Nanobody variants against a Bacillota excisionase

The target is an excisionase from Bacillota, or possibly one domain of it: MAKSIEDLSTKFLLTFEESSIYFGIGKNKLRNMANYSNTPPDWVVHNGNKTLIKRVLLEKYLLNAETI

The starting binder is this nanobody, numbered sequentially rather than by an antibody scheme: DVQLVESGGGLVQPGGSLRLSCAASGFTLSSYIMGWFRQAPGKEREFIGAINRSGSFAYYAISERGRFTISRDNSKNTLYLQMNSLRPEDTAVYYCAAVKSVKYSPSEPYEYDYWGQGTLVTVSS

Predicted structure:
Amino acid sequence: MAKSIEDLSTKFLLTFEESSIYFGIGKNKLRNMANYSNTPPDWVVHNGNKTLIKRVLLEKYLLNAETI
Amino acid sequence: DVQLVESGGGLVQPGGSLRLSCAASGFTLSSYIMGWFRQAPGKEREFIGAINRSGSFAYYAISERGRFTISRDNSKNTLYLQMNSLRPEDTAVYYCAAVKSVKYSPSEPYEYDYWGQGTLVTVSS
């Protein structure tokens, strides 16, 4: 099932797969970024066994980062 | 004195391609997040996209995804916008802009400290 960028742009929380589609960044790279530190980034949310991404916070983080 | 100068605008037929450049002087481009905006006659300035300092990540307005590509060459102190599959509604003055960091949203013109003078792109038969 294809998820459109328009559909994803209305969601506050994205899965890693959805974030990969929305931001154009590989899933494994996103997982590595999310797990780089012992303290989760502010753009990461743990919901039970699932990890979700705060779309707007990741957007800001990626633009403000020196490199990814 | 910081200066941004866009170039590469002109007349192009629908379906054509155009590459815009934004040359920086008076500052080191690699220290800045860079954005592209456009303004059609009688309309508000519209966000196209932004690119981080290293060029490793670019973020695009949803409407422009797939047709436009932002890149930068920090060794040449230059920002680029590649535009493909141009349509008459892409006719506008195109501006580059610079900021050290985004506080709220990259899509808001008030986020950016420095602006170029603009280059006109006309898409018409």
């Amino acid at each position: 099932m294809a998820k459109s960028i328009e559909d994803l742009s209305t969601k506050f929380l994205l899965t890693f797969e959805e974030s990969s589609i929305y931001f154009g960044i590989g899933k494994n790279k996103l997982r590595n970024m999310a797990n780089y530190s012992n303290t989760p980034p502010d753009w990461v949310v743990h919901n039970g066994n699932k990890t979700l991404i705060k779309r707007v916070l990741l957007e800001k983080y990626l633009l403000n980062a020196e490199t990814i | 004195d910081v200066q941004l100068v866009e170039s590469g605008g002109g007349l192009v037929q629908p379906g054509g391609s155009l590459r815009l450049s934004c040359a920086a002087s008076g500052f080191t481009l690699s220290s800045y997040i860079m954005g592209w905006f456009r303004q059609a006659p009688g309309k508000e300035r519209e966000f196209i996209g932004a690119i981080n300092r290293s060029g490793s990540f670019a973020y695009y307005a949803i409407s422009e995804r797939g047709r436009f590509t932002i890149s930068r060459d920090n060794s040449k102190n230059t920002l680029y916008l590649q535009m493909n599959s141009l349509r008459p509604e892409d006719t506008a003055v195109y501006y580059c802009a610079a900021v050290k960091s985004v506080k709220y949203s990259p899509s808001e013109p008030y986020e950016y400290d420095y602006w170029g003078q603009g280059t006109l792109v006309t898409v018409s038969s």

Every structure and every change in binding described here is computed, not measured.

Round 1 combines Ser56→Trp in the binder's CDR2 loop with Val102→Asn in CDR3. Provided both are present, the binder's hold on the target is predicted to loosen. In the starting design, our first baseline, Ser56 hydrogen-bonds to target Thr67 and the backbone of target Ile68, while the Val102 backbone bonds to target Asn64. The variant cannot be placed reliably on the target, so its contacts are unknown, and neither mutation can be blamed alone. Both are dropped.

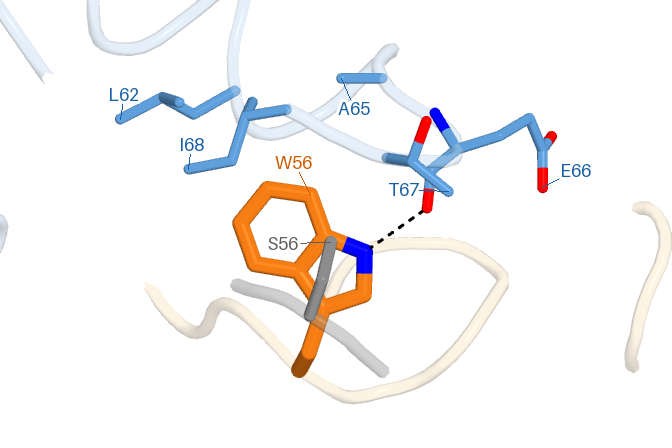
Ser56→Trp, with the old side chain in gray, the new one in orange, and target Leu62, Ala65, Glu66, Thr67 and Ile68 in blue. Only one of the repeated predictions is pictured each time, with dashes for its possible hydrogen bonds; only those that persist from model to model count as bonds in the text.

Round 2 tries Ile51→Met in CDR2, worth a look because it is predicted to impair binding. Ile51 only grazes target Leu63, and the methionine variant yields no trustworthy model of the complex, so the contacts do not explain the loss. Isoleucine stays.

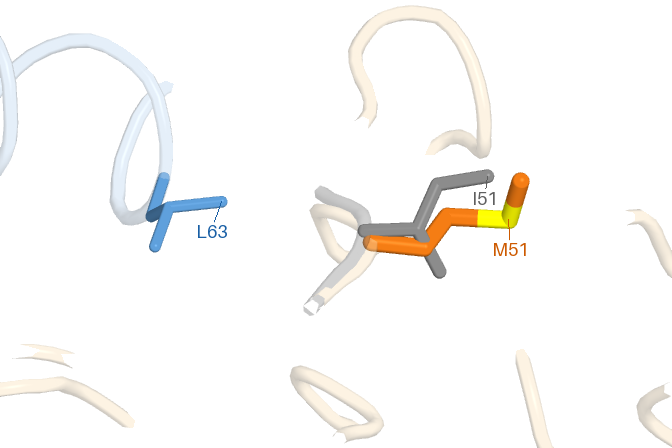
Ile51→Met, shown with target Leu63.

Round 3 pairs Ser56→Ile with Ser101→Gln in CDR3. This variant is predicted to bind less favorably than the baseline. Its arrangement on the target is uncertain, but isoleucine has no hydroxyl with which to replace the hydrogen bonds of Ser56. Ser101 makes only glancing contact with target Asn64, though its mutation may also contribute. Neither is kept.

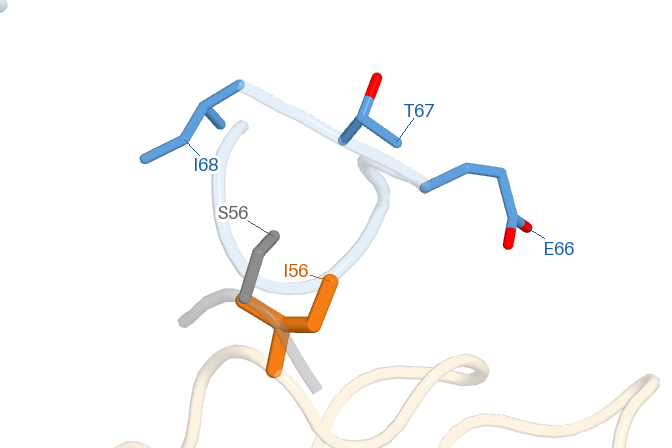
Ser56→Ile, shown with target Glu66, Thr67 and Ile68.

Round 4 introduces Arg53→Asp in CDR2. With this mutation, the binder's hold is expected to loosen sharply. Arg53 forms a salt bridge with target Glu66 and a hydrogen bond to the backbone of target Asn64. The new contacts cannot be assigned, but reversing the charge probably turns attraction to the glutamate into repulsion. The baseline keeps arginine.

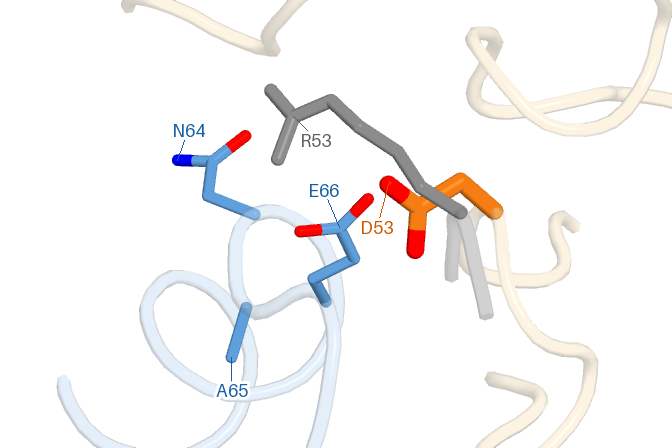
Arg53→Asp, shown with target Asn64, Ala65 and Glu66.

Round 5 tests Ser56→Leu alone, and merits attention because it impairs predicted binding. There is no dependable structure, but this time the loss traces to position 56. Like tryptophan and isoleucine, leucine is bulkier and more hydrophobic than serine. Together the results suggest that target Thr67 and the Ile68 backbone are better served by a small hydrogen-bonding partner. Ser56 remains.

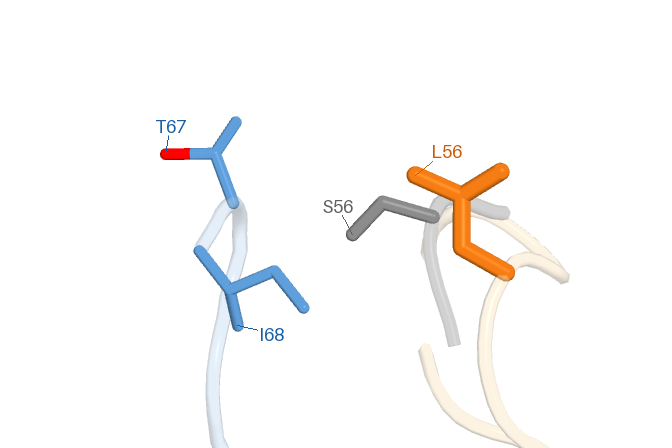
Ser56→Leu, shown with target Thr67 and Ile68.

Round 6 makes Ser54→Ile, also in CDR2. The variant is expected to bind less favorably than the baseline. Ser54 hydrogen-bonds to the backbone of target Glu66 through both its own backbone and its side chain, and it bonds to and rests against target Thr67. The variant's geometry is unresolved, but a branched hydrocarbon would forfeit the hydroxyl's bonds and might crowd the paired backbones. Serine is retained.

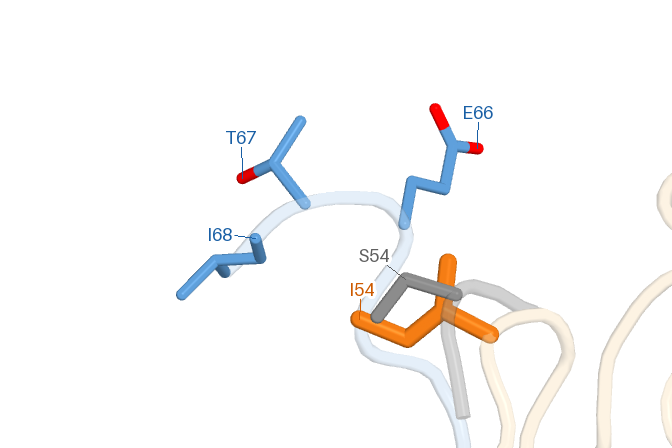
Ser54→Ile, shown with target Glu66, Thr67 and Ile68.

Round 7 brings in Tyr59→Asn in CDR2. With asparagine present, the predicted hold stays about the same. Tyr59 hydrogen-bonds to target Tyr22 and Glu59 and lies against both, as well as target Leu63. Asn59 keeps only the bond and contact with the glutamate. Elsewhere, binder Phe57 loses touch with target Ile25, and binder Ile62 with target Ile5. So much contact lost at no clear cost suggests that the tyrosine contributes less than its appearance implies. The baseline is unchanged.

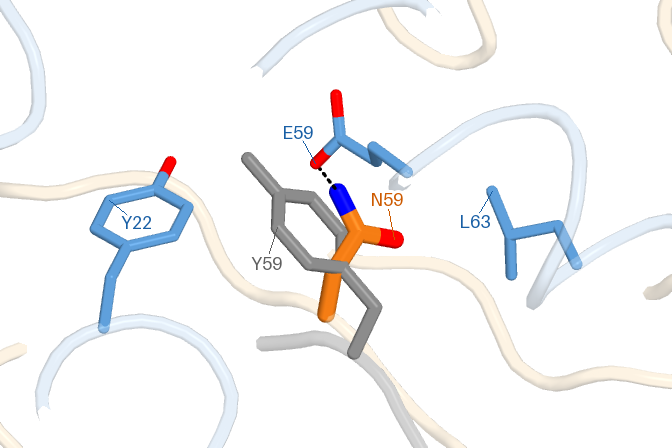
Tyr59→Asn, shown with target Tyr22, Glu59 and Leu63.

Round 8 tries Ile33→Val in CDR1, worth a look because it is predicted to improve binding. Ile33 sits against target Leu63 and Asn64, whereas valine, one carbon smaller, only brushes them. Meanwhile, binder Arg53 gains close contact with target Glu66. Trimming the side chain may let CDR2 settle more comfortably, although the contacts at position 33 do not themselves explain the gain. Val33 enters the baseline.

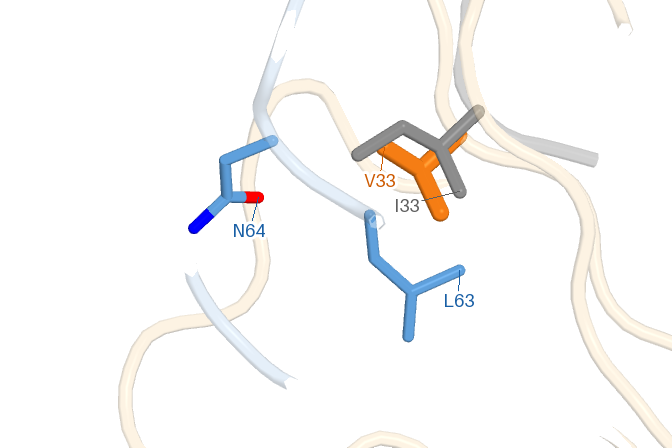
Ile33→Val, shown with target Leu63 and Asn64.

Round 9 combines Arg53→Tyr and Val102→Tyr. The double variant is predicted to bind far less favorably than the new baseline. No reliable complex emerges, so the fate of the backbone bond from position 102 to target Asn64 is unknown. Tyrosine cannot reproduce arginine's salt bridge to target Glu66, which is a plausible cost, but the ring at 102 could also matter. Both are discarded.

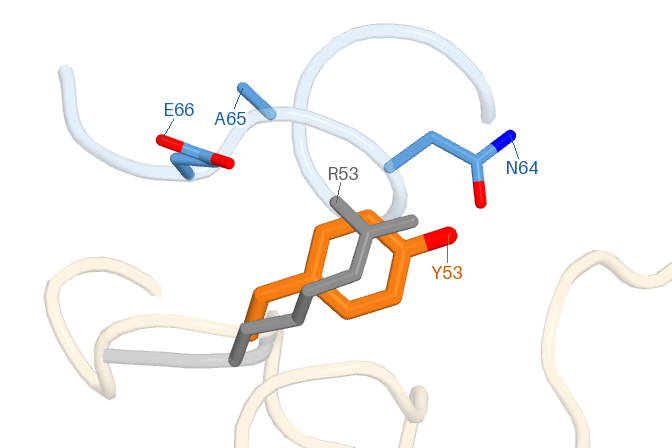
Arg53→Tyr, shown with target Asn64, Ala65 and Glu66.

Round 10 joins Tyr59→Lys to Pro106→Phe in CDR3. Provided both are present, the computed hold loosens. Lys59 keeps a hydrogen bond to target Tyr22 and forms a salt bridge with target Glu59, but gives up contact with target Leu63. Phe106 touches target Glu59 and Leu63, as proline does. In CDR2, Asn52 gains a bond to the backbone of target Leu62, yet Ser54 and Ser56 lose theirs to target Thr67, and Arg53 fits less closely against target Glu66. The new salt bridge apparently fails to offset the losses, and neither mutation is carried forward.

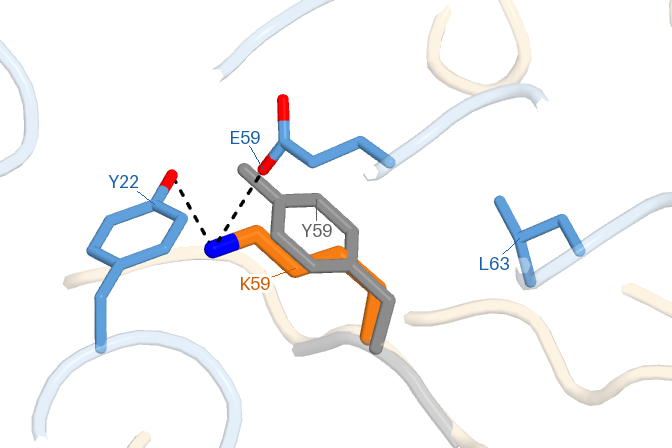
Tyr59→Lys, shown with target Tyr22, Glu59 and Leu63.

Round 11 pairs Tyr59→Leu with Val102→Leu, and merits attention because it improves predicted binding. Leu59 gives up the tyrosine's hydrogen bonds but still lies against target Tyr22, Glu59 and Leu63. Leu102 preserves the backbone bond to target Asn64 and also reaches target Leu63, against which binder Val33 now rests. Binder Ser54 loses its bond to target Thr67, and binder Pro106 its contact with target Glu59. Better burial of the target's hydrophobic Leu63 may outweigh these losses, though the credit cannot be divided. Both leucines join the baseline.

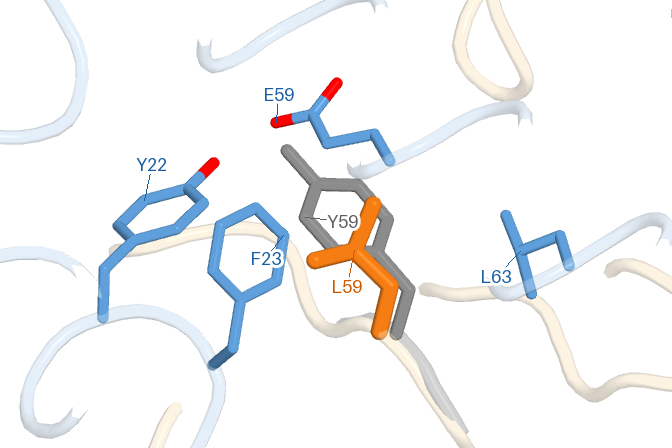
Tyr59→Leu, shown with target Tyr22, Phe23, Glu59 and Leu63.

Round 12 makes Ser107→Tyr in CDR3. In the modelled complex, the variant is predicted to bind more favorably than the baseline. Ser107 has no lasting contact with the target, while Tyr107 leans on target Glu59 and hydrogen-bonds to it. The bond from binder Ser54 to target Thr67 also returns. The ring probably carries a hydroxyl across a gap that serine cannot span, adding contact surface along the way. Tyr107 is carried forward.

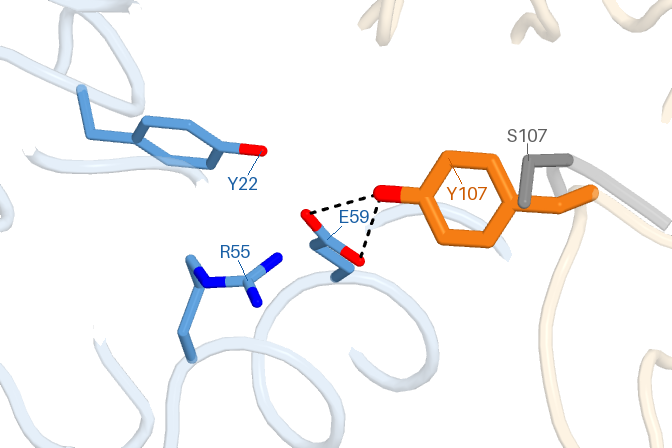
Ser107→Tyr, shown with target Tyr22, Arg55 and Glu59.

Round 13 introduces Leu102→Gln. With glutamine in place, the binder's hold is expected to loosen. Both residues touch target Leu63 and make the backbone bond to target Asn64, although binder Tyr107 no longer rests on target Glu59. A polar amide is probably a poorer neighbor for the target's leucine, since shielding it from water carries a cost. Leu102 stays.

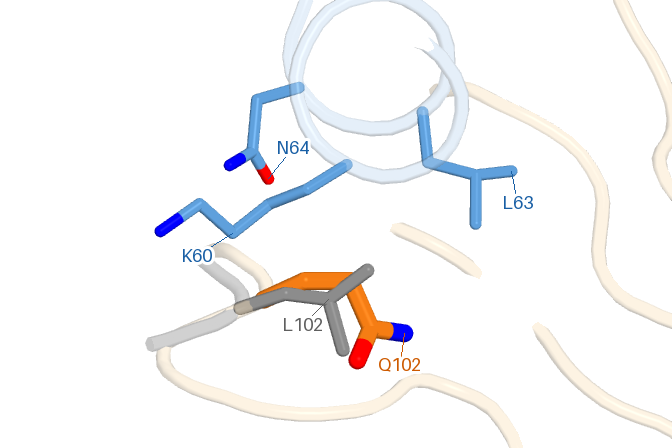
Leu102→Gln, shown with target Lys60, Leu63 and Asn64.

Round 14 tries Ala50→Leu in CDR2, worth a look because it is predicted to impair binding severely. Either side chain contacts target Leu63, but with leucine, binder Val33 loses its contact there. Binder Arg53 sits less snugly on target Glu66, and the backbone pairing between that glutamate and binder Ser54 breaks. Binder Asn52 does gain a bond to the backbone of target Leu62. The extra bulk seems to wedge into a space that alanine already fills, shifting its neighbors. Ala50 is retained.

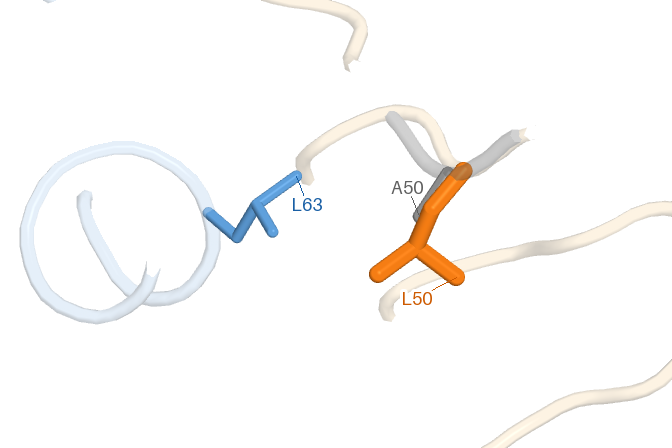
Ala50→Leu, shown with target Leu63.

Round 15 tests Arg53→Asn. This variant is computed to bind less favorably than the baseline. Asn53 still touches target Glu66 but makes neither the salt bridge nor the bond to the backbone of target Asn64. Next door, binder Ser54 loses its backbone pairing with target Glu66 and its grip on target Thr67. Arginine's reach and charge appear to steady this stretch of CDR2, and it remains in place.

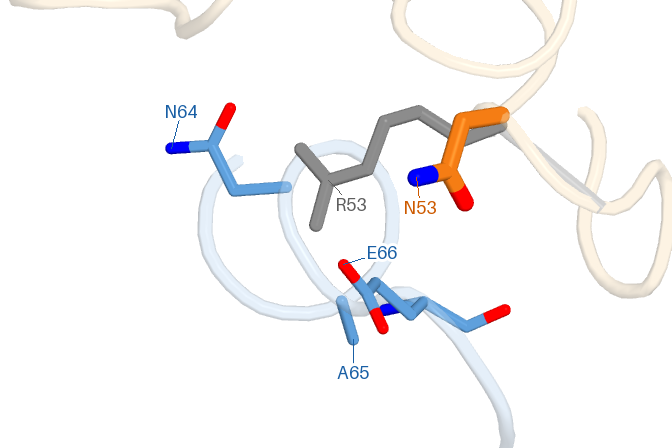
Arg53→Asn, shown with target Asn64, Ala65 and Glu66.

Round 16 makes Tyr107→Ala. Provided alanine is present, the predicted hold loosens. The hydrogen bond and contact with target Glu59 vanish, and binder Ile62 parts from target Ile5. Like serine, alanine makes no sustained contact from this position, which supports the idea that reach matters here. Tyr107 stays.

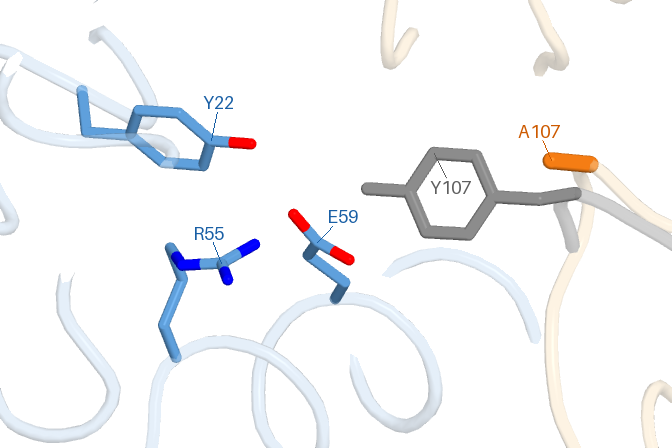
Tyr107→Ala, shown with target Tyr22, Arg55 and Glu59.

Round 17 combines Leu59→Tyr and Tyr107→Arg, a pair of interest because it impairs predicted binding. Tyr59 recovers its hydrogen bonds to target Tyr22 and Glu59. Binder Phe57 and Pro106 regain contact with target Ile25 and Glu59, respectively, while binder Val33 slips off target Leu63. Arg107 forms a salt bridge with target Glu59 but also comes close to the positive charge of target Arg55. Repulsion there may offset the bridge, though the two mutations' effects cannot be separated. Neither is kept.

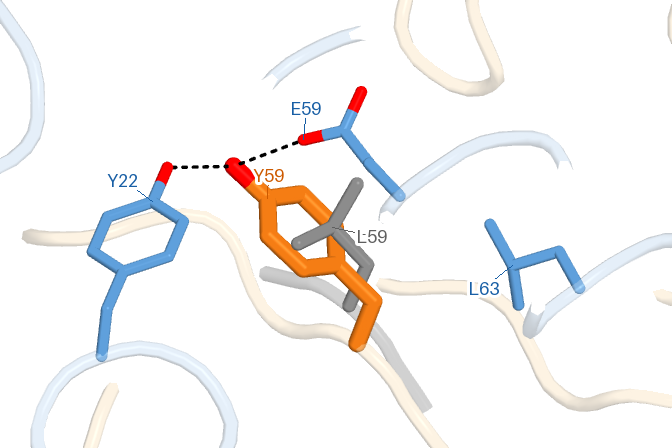
Leu59→Tyr, shown with target Tyr22, Glu59 and Leu63.

Round 18 applies Arg53→Asn and Leu102→Gln together. The variant is predicted to bind far less favorably than the baseline. Position 53 again loses its salt bridge and hydrogen bond, binder Ser54 loses the same contacts as in round 15, and Gln102 sets an amide against target Leu63. New bonds from binder Asn52 to the backbones of target Leu62 and Ala65 do not appear to compensate. Each mutation is unfavorable alone, and their costs seem to accumulate. Both are dropped.

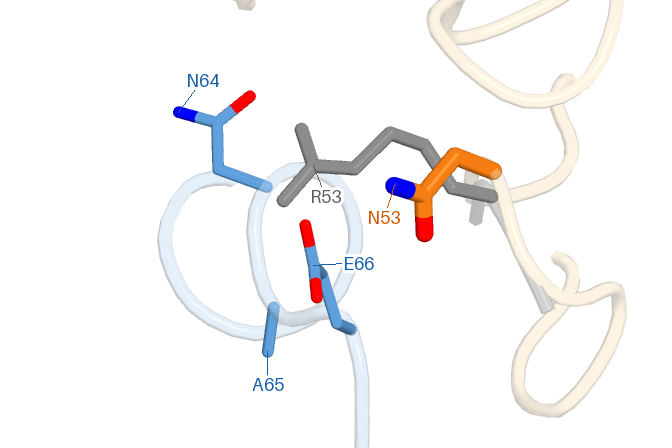
Arg53→Asn, shown with target Asn64, Ala65 and Glu66.

The best design is the baseline set in round 12, carrying Ile33→Val, Tyr59→Leu, Val102→Leu and Ser107→Tyr. It is predicted to bind far better than the starting nanobody, and its interface is modelled with moderate confidence.

Its sequence is: DVQLVESGGGLVQPGGSLRLSCAASGFTLSSYVMGWFRQAPGKEREFIGAINRSGSFALYAISERGRFTISRDNSKNTLYLQMNSLRPEDTAVYYCAAVKSLKYSPYEPYEYDYWGQGTLVTVSS

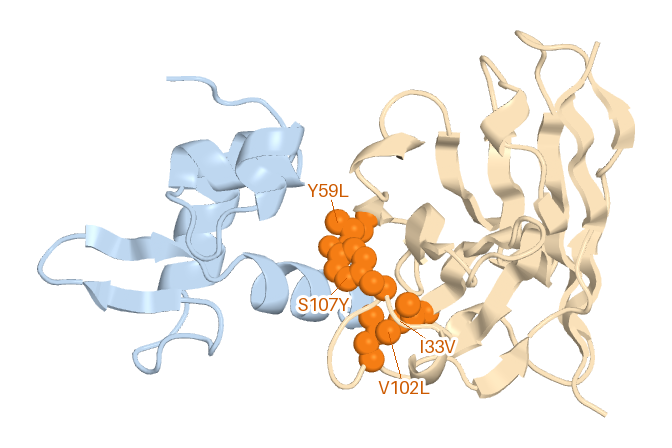
The whole final complex, with the target in pale blue, the binder in pale orange, and the side chains that differ from the start as orange spheres.

The predictions favor a close, largely hydrophobic fit around target Leu63, supplied by binder Val33, Ala50, Asn52, Phe57, Leu59, Leu102 and Pro106. Size matters here: valine is preferred to isoleucine at 33, and alanine strongly to leucine at 50. Position 102 does better with leucine than with polar glutamine. Position 59 seems more tolerant, and its leucine is favored only as part of a pair. Phe57 and the framework residues Ile62 and Arg65 also contact the target's helices, but their preferences are untested.

Along the target's tail, from Glu66 to Ile68, the predictions favor polar partners: a long, positive arginine at binder position 53 and small, hydrogen-bonding serines at 54 and 56. At 107 they favor a tyrosine that reaches target Glu59. They argue against removing or reversing the charge at 53, placing bulky hydrophobic residues at 50, 54 or 56, shortening 107, or putting methionine at 51. They also give no reason to pursue a salt bridge to target Glu59 for its own sake, since both paired variants that form one are predicted to bind less well.